# Mutating a minibinder against a molybdopterin synthase subunit

The target is the molybdopterin synthase sulfur carrier subunit from Corynebacterium.

Target sequence: MTTIRYFAAAADAVGLAEEPVKVDETTTLAELREQVLHTHPHARAVLEQCAIFVDNAQATDRRAPVTSAQSVDFLPPFAGG

Starting binder sequence: SPREELERALRARERRIAEGLEREFKALYKRLAREIREMVGGGAAERLVEELNLTLSTEFIAILSVVRKAREAALQ

Co-folded model of the target and the binder:
């Protein structure tokens, strides 16, 4: 079970600080990101701007699997606002 | 239950900590980005300001991961 955490404007837009998600052996970061965007379409604009951290490290390879991740974090850039 | 009430209180406290930390990091980012732009210019400044954002974002997540561990320890 992987936990998604939302910070700052992402949490405000989603309306949740965190939620569980199920991923399978083949789920990539890109696929998980799209699942999150689809689940929270109202927050899409904010979530699209977010850096994504997997187990506290910034994830830059969207093709990489996330199947063993304990946490996935969405953090908007501090440049906003 | 008392445990569920404690967990809700700890999660609310954690959210308030994260909100405060966000405000502090935004202020720090704005101040340091201005300093970087005054030191250099153009594309070089913007590359470094992007590095500043990444550095602060990484530390932000690391700090809040410690706060989460404190909540988890308090619930054991």
């Amino acid at each position: 079970m992987t936990t998604i955490r939302y910070f700052a404007a992402a949490a405000d837009a989603v309306g949740l600080a965190e939620e569980p998600v199920k991923v399978d052996e083949t789920t990539t970061l890109a696929e998980l990101r799209e699942q999150v965007l689809h689940t929270h379409p109202h927050a899409r604009a904010v979530l699209e701007q977010c850096a994504i951290f997997v187990d506290n490290a910034q994830a830059t390879d969207r093709r990489a699997p996330v199947t063993s991740a304990q946490s996935v974090d969405f953090l908007p850039p501090f440049a906003g606002g | 239950s008392p445990r569920e009430e404690l967990e809700r209180a700890l999660r609310a406290r954690e959210r308030r900590i994260a909100e405060g930390l966000e405000r502090e990091f935004k202020a720090l980012y704005k101040r340091l980005a201005r300093e970087i732009r005054e030191m250099v210019g153009g594309g070089a400044a913007e590359r470094l300001v992007e590095e500043l954002n990444l550095t602060l974002s990484t530390e932000f997540i690391a700090i809040l991961s410690v706060v989460r561990k404190a909540r988890e320890a308090a619930l054991q």

Every structure and binding verdict here comes from computation, with no experimental measurement behind it.

## R11->K

R11, on the binder's first helix, forms a salt bridge with the target's E18. Changing it to lysine brings a gain in predicted affinity, and the mutation is kept.

Lysine preserves the positive charge but only grazes E18 in this model, and binder L54 loses its contact with target Q58. These contacts don't explain the gain.

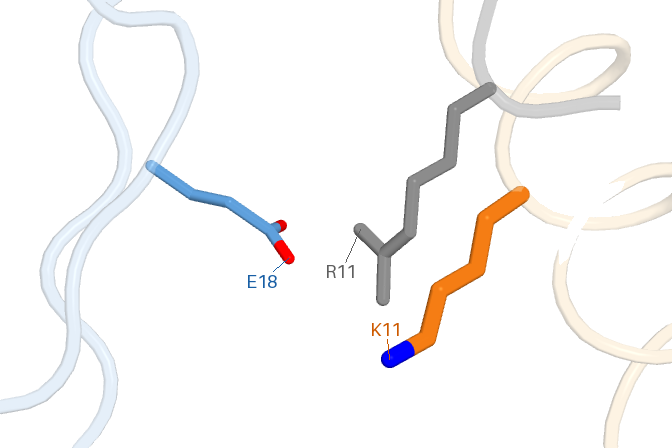
R11->K beside target E18, with the old side chain in gray, the new one in orange and target residues in blue. Only one of the repeated predictions is pictured each time, with dashes for its possible hydrogen bonds; the text counts only contacts that most of the models share.

## S57->T

S57, on the binder's second helix, rests against target F53. The threonine mutant is predicted to bind far more loosely than the best design so far, and is dropped.

No reliable bound structure emerges. Threonine adds a methyl group close to the backbone, where there may be little room for a branch.

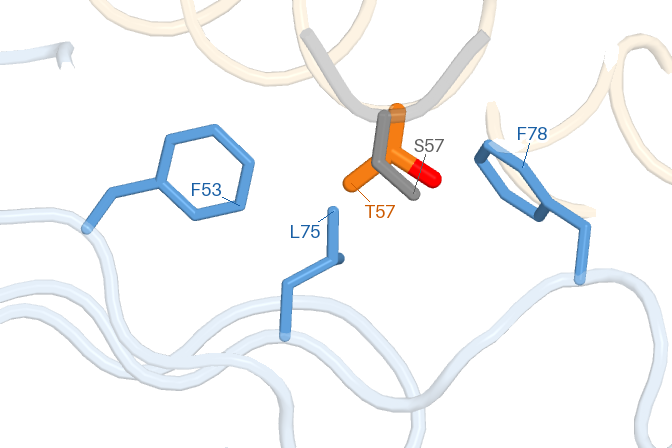
S57->T with target F53, L75 and F78.

## S57->A

Alanine removes the hydroxyl from the same binder serine next to target F53. Relative to the best design so far, this makes an equivalent binder in the prediction, and serine stays.

A57 still meets F53, though a hydrogen bond from binder K30 to the backbone of target G81 disappears. Small size seems to matter more here than the hydroxyl.

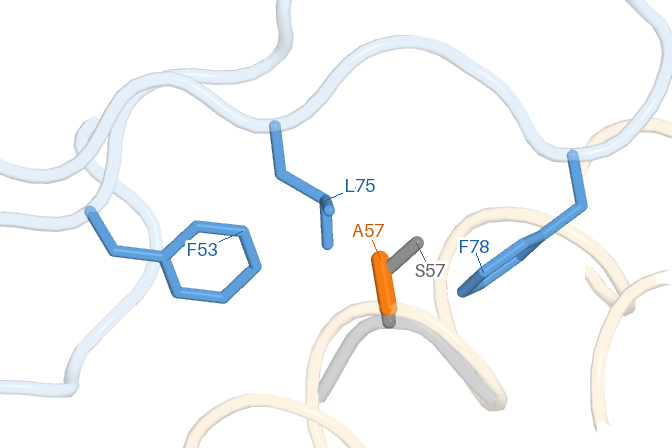
S57->A with target F53, L75 and F78.

## I61->N

Binder I61, on the second helix, nestles among target F7, F53, N56, D73 and L75. With asparagine in its place, computed binding is judged far worse, so isoleucine remains.

The mutant cannot be placed on the target with confidence. A polar amide is probably a poor substitute for a hydrocarbon against two phenylalanines and a leucine.

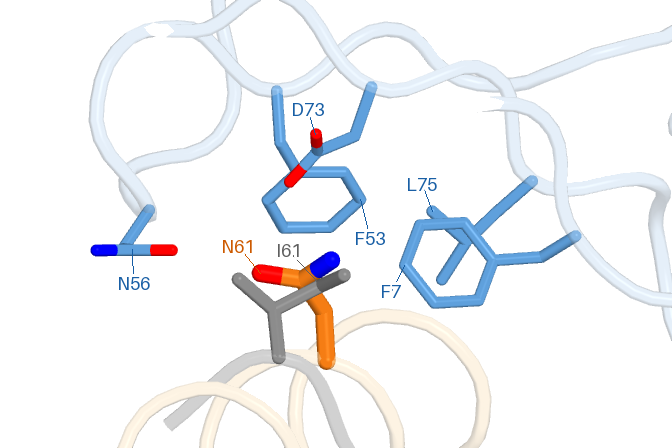
I61->N among target F7, F53, N56, D73 and L75.

## E22->F

E22, on the binder's first helix, lies against target A8. Phenylalanine here yields a large gain in predicted affinity and joins K11 in the best design so far.

The ring keeps the A8 contact and also reaches target L75 and F78, a greasy patch that likely suits it better than a carboxylate. Binder K26 now touches target F78 and hydrogen bonds to the backbone of G80. Binder L54 regains target Q58, while binder K30 loses its bond to target G81.

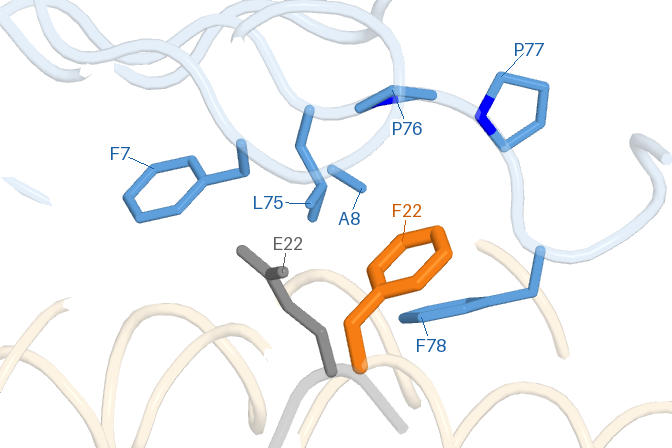
E22->F with target F7, A8, L75, P76, P77 and F78.

## F22->A

This mutation trims binder F22, which touches target A8, L75 and F78, to a methyl group. The mutant is expected to bind more loosely, so F22 is retained.

Alanine only brushes A8 and F78 and misses L75. Binder K26 and L54 also lose their packing against the target. Being nonpolar is apparently not enough without the bulk to span the patch.

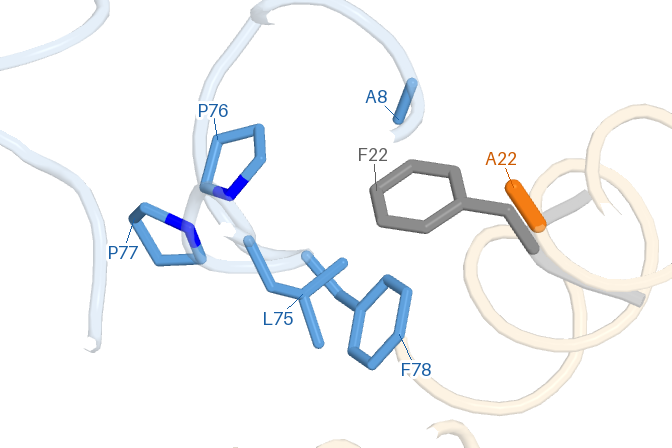
F22->A with target A8, L75, P76, P77 and F78.

## Y29->V

Y29, further along the binder's first helix, leans on the target's loop residues F78 and A79. Valine makes a binder predicted to be about as good, and is not adopted.

V29 reaches both residues, although binder K26 loses its contacts with target F78 and G80. The position doesn't appear to require an aromatic ring.

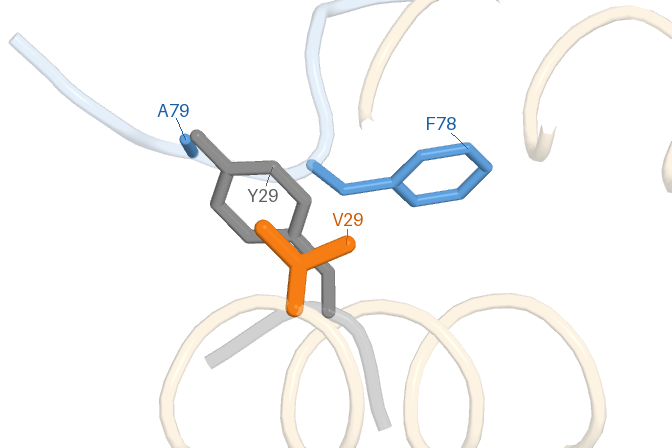
Y29->V beside target F78 and A79.

## L54->N

L54, on the binder's second helix, sits against target Q58. The asparagine mutant's computed binding is judged better, and N54 is carried forward with K11 and F22.

The new side chain hardly touches Q58, so no added contact accounts for the result. A polar residue may simply be more comfortable than leucine beside this polar part of the target.

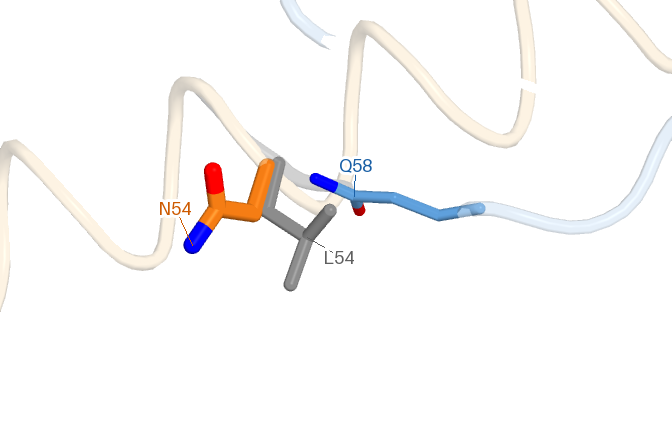
L54->N beside target Q58.

## I61->Y

Tyrosine replaces binder I61 amid target F7, F53, N56, D73 and L75. The result is a large loss of predicted affinity, and the mutant is set aside.

Y61 hydrogen bonds to D73 and keeps the other neighbors except F7. However, binder F60 comes off target F78, and a salt bridge that binder K11 makes with target E18 in the best design so far is lost. The long ring may shift the binder at a cost the new bond cannot repay.

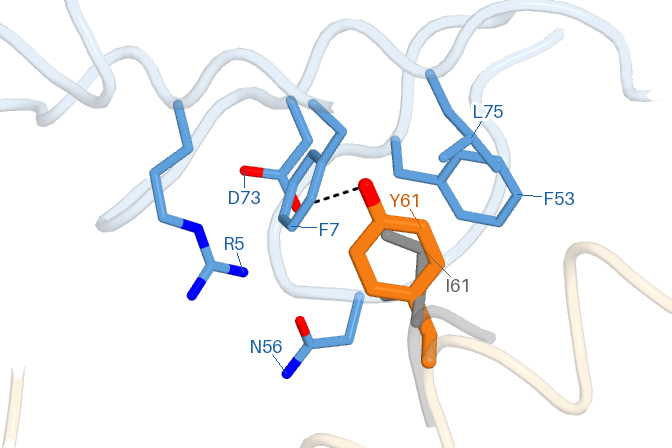
I61->Y among target R5, F7, F53, N56, D73 and L75.

## S57->W

Here the binder's small S57, next to target F53, becomes tryptophan. Binding is predicted to be far looser, so serine stays.

Locally the model looks attractive: W57 contacts target F53, L75, P76 and F78 and hydrogen bonds to the P76 backbone, while binder S65 bonds to target N56. But binder A18, F22 and N53 lose their packing on target F7, L75 and P77, respectively. The indole probably acts as a wedge, making its contacts at the expense of others.

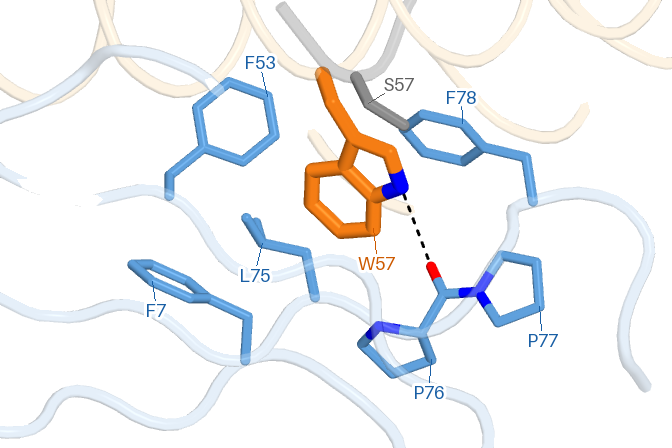
S57->W with target F7, F53, L75, P76, P77 and F78.

## R68->S

R68, late in the binder's second helix, holds a positive charge near the target's positive R5. Swapping in serine makes an equivalent binder by computation, and the design is unchanged.

S68 scarcely reaches R5. Removing the like charge might have helped, but the repulsion may be mild, since flexible arginines can turn toward water.

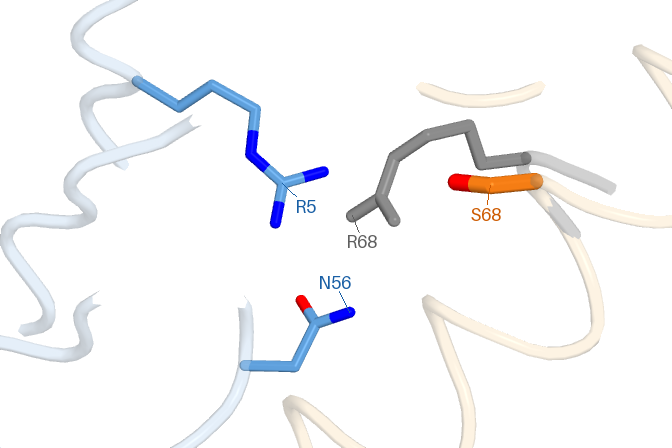
R68->S near target R5 and N56.

## K30->R

In the best design so far, K30 on the binder's first helix hydrogen bonds to the backbone of target G81. The arginine mutant's modelled binding is judged equivalent, and lysine remains.

R30 makes the same bond, as one might expect of another long, positively charged donor.

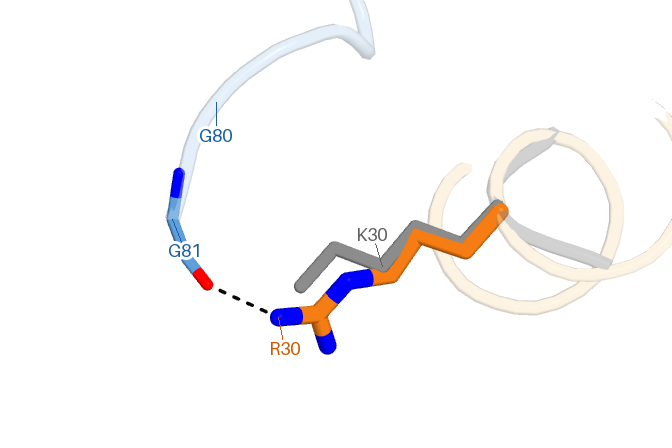
K30->R beside target G80 and G81.

## S57->T, with F22 and N54 in place

Threonine again replaces binder S57 against target F53, now in the updated design. Predicted affinity falls steeply, and the mutation is dropped.

This time there is a structure to inspect. T57 touches target F53, L75 and F78, while binder K26 slips off F78. Since alanine is tolerated and tryptophan is not, the extra contacts plausibly reflect crowding.

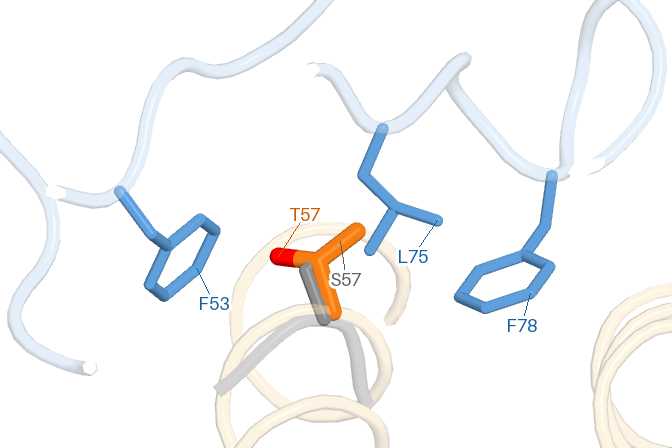
S57->T with target F53, L75 and F78.

## Y29->F

Phenylalanine strips the hydroxyl from binder Y29, which lies on target F78 and A79. The mutant is predicted to be on par with the best design so far, which keeps its tyrosine.

Both contacts survive. Together with the valine result, this suggests that some nonpolar surface is enough here.

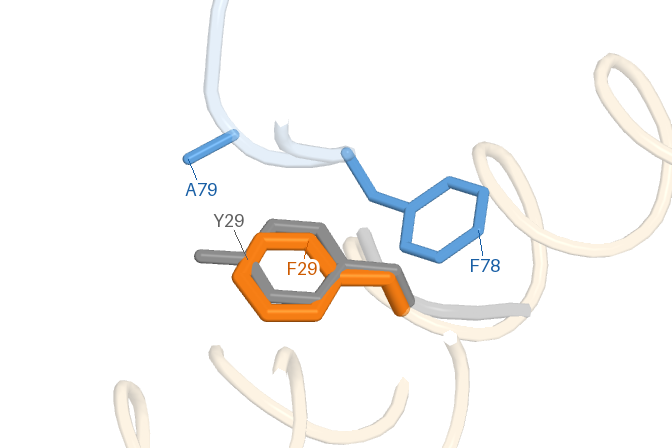
Y29->F beside target F78 and A79.

## N54->Q

Binder N54 only skims target Q58, and glutamine lengthens it by one carbon. The change makes a comparable binder in the prediction, so N54 stays.

Q54 is just as lightly engaged. The two amides seem interchangeable, consistent with polarity mattering more than reach.

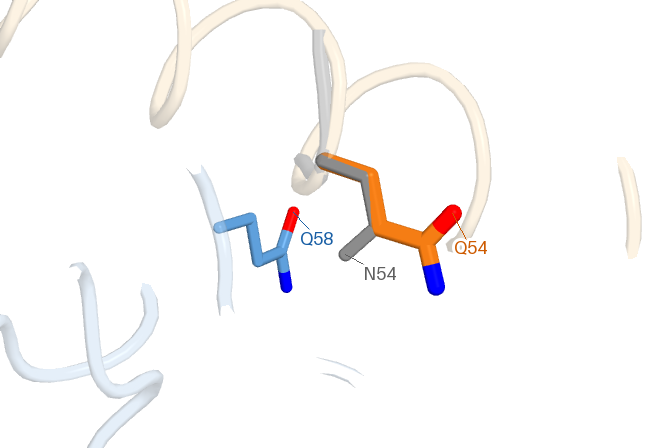
N54->Q beside target Q58.

## R68->V

This mutant replaces binder R68, close to the like-charged target R5, with a small nonpolar residue. Its computed binding is judged about the same, and arginine is retained.

Valine makes little contact with R5, and binder K26 picks up a hydrogen bond to the backbone of target G81. With arginine, serine and valine faring alike, position 68 probably contributes little.

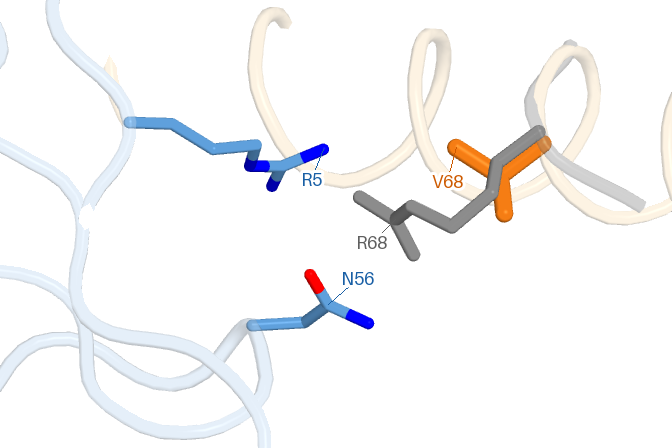
R68->V near target R5 and N56.

## K30->D

Aspartate shortens binder K30 and reverses its charge where it bonds to the backbone of target G81. Predicted affinity is roughly unchanged, and the mutation is not taken up.

D30 loses that bond and just grazes target F78. Binder K26 trades its packing on F78 for a hydrogen bond to that residue's backbone. The G81 bond looks dispensable, perhaps because the target's glycine tail is flexible.

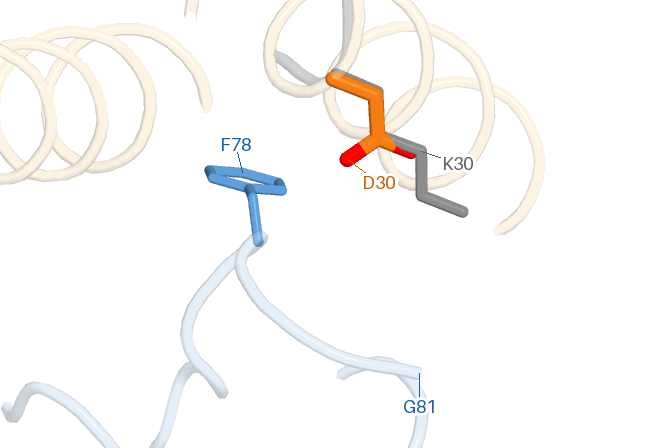
K30->D with target F78 and G81.

## F22->R

Arginine takes the place of binder F22 on target A8, L75 and F78. The mutant is expected to bind far more weakly, so phenylalanine stays.

R22 still touches A8 and F78 and hydrogen bonds to the backbones of target P76 and P77. It loses L75, though, and binder K26 no longer rests on F78. The new bonds probably cannot offset putting a charge on a hydrophobic patch.

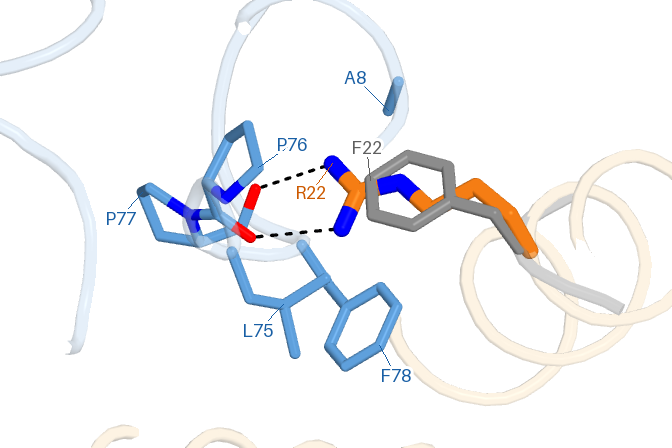
F22->R with target A8, L75, P76, P77 and F78.

## I61->G

Glycine removes the side chain with which binder I61 meets target F7, F53, N56, D73 and L75. This makes a far poorer binder in the prediction, and the mutant is discarded.

G61 has only faint contact with F53 and N56. Binder F60 leaves target F78, and binder K11 loses its salt bridge to target E18. Meanwhile, binder E14 pairs with target R5, and binder R15 finds target F7 and the Y6 backbone. The binder seems to resettle around the gap, and glycine may also weaken the helix.

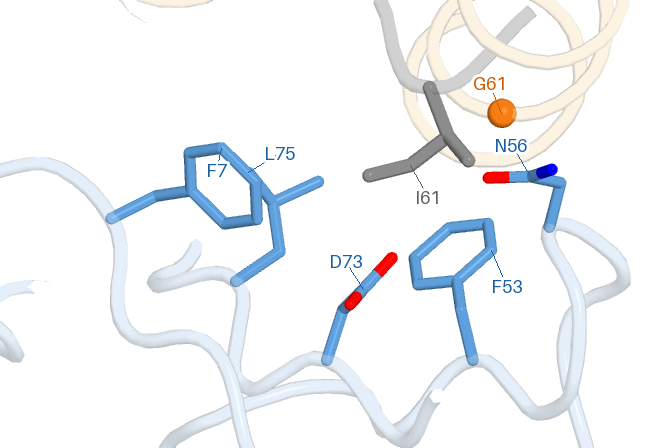
I61->G among target F7, F53, N56, D73 and L75.

## The best design overall

The top-ranked design is R11->K/E22->F/L54->N. It has a confidently modelled interface and is predicted to bind far better than the starting design.

Final sequence: SPREELERALKARERRIAEGLFREFKALYKRLAREIREMVGGGAAERLVEELNNTLSTEFIAILSVVRKAREAALQ

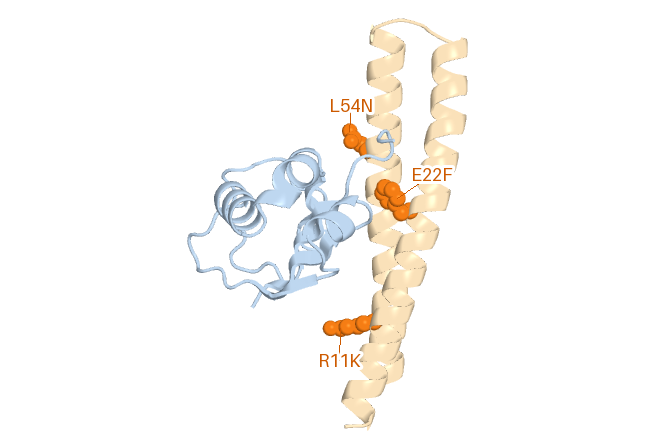
The final complex, with the target in pale blue, the binder in pale orange and the side chains changed by R11->K/E22->F/L54->N as orange spheres.

## What this target wants from a binder

The predictions favor well-fitted hydrophobic cover over target F7, F53, L75 and F78. Binder position 22 does best with phenylalanine, ahead of small or charged residues. Position 61 favors isoleucine over asparagine, tyrosine or glycine, and position 57 favors something as small as serine or alanine. Binder A18, F25, L56, F60 and L64 complete the modelled nonpolar face, and binder N53 bonds to the backbone of target F78, though none of these is varied here.

The edges are more forgiving. The predictions prefer an amide to leucine at binder position 54 and lysine to arginine at 11, for reasons the contacts leave open. Position 29 accepts tyrosine, phenylalanine or valine, and charge makes little difference at 30 or 68.

The changes to avoid, by these predictions, are branching or bulk at binder position 57, charge or a short side chain at 22, and a polar, oversized or missing side chain at 61. At all three positions, a mutant gains a hydrogen bond to the target yet loses heavily in predicted binding, so shape and nonpolar fit appear to come first.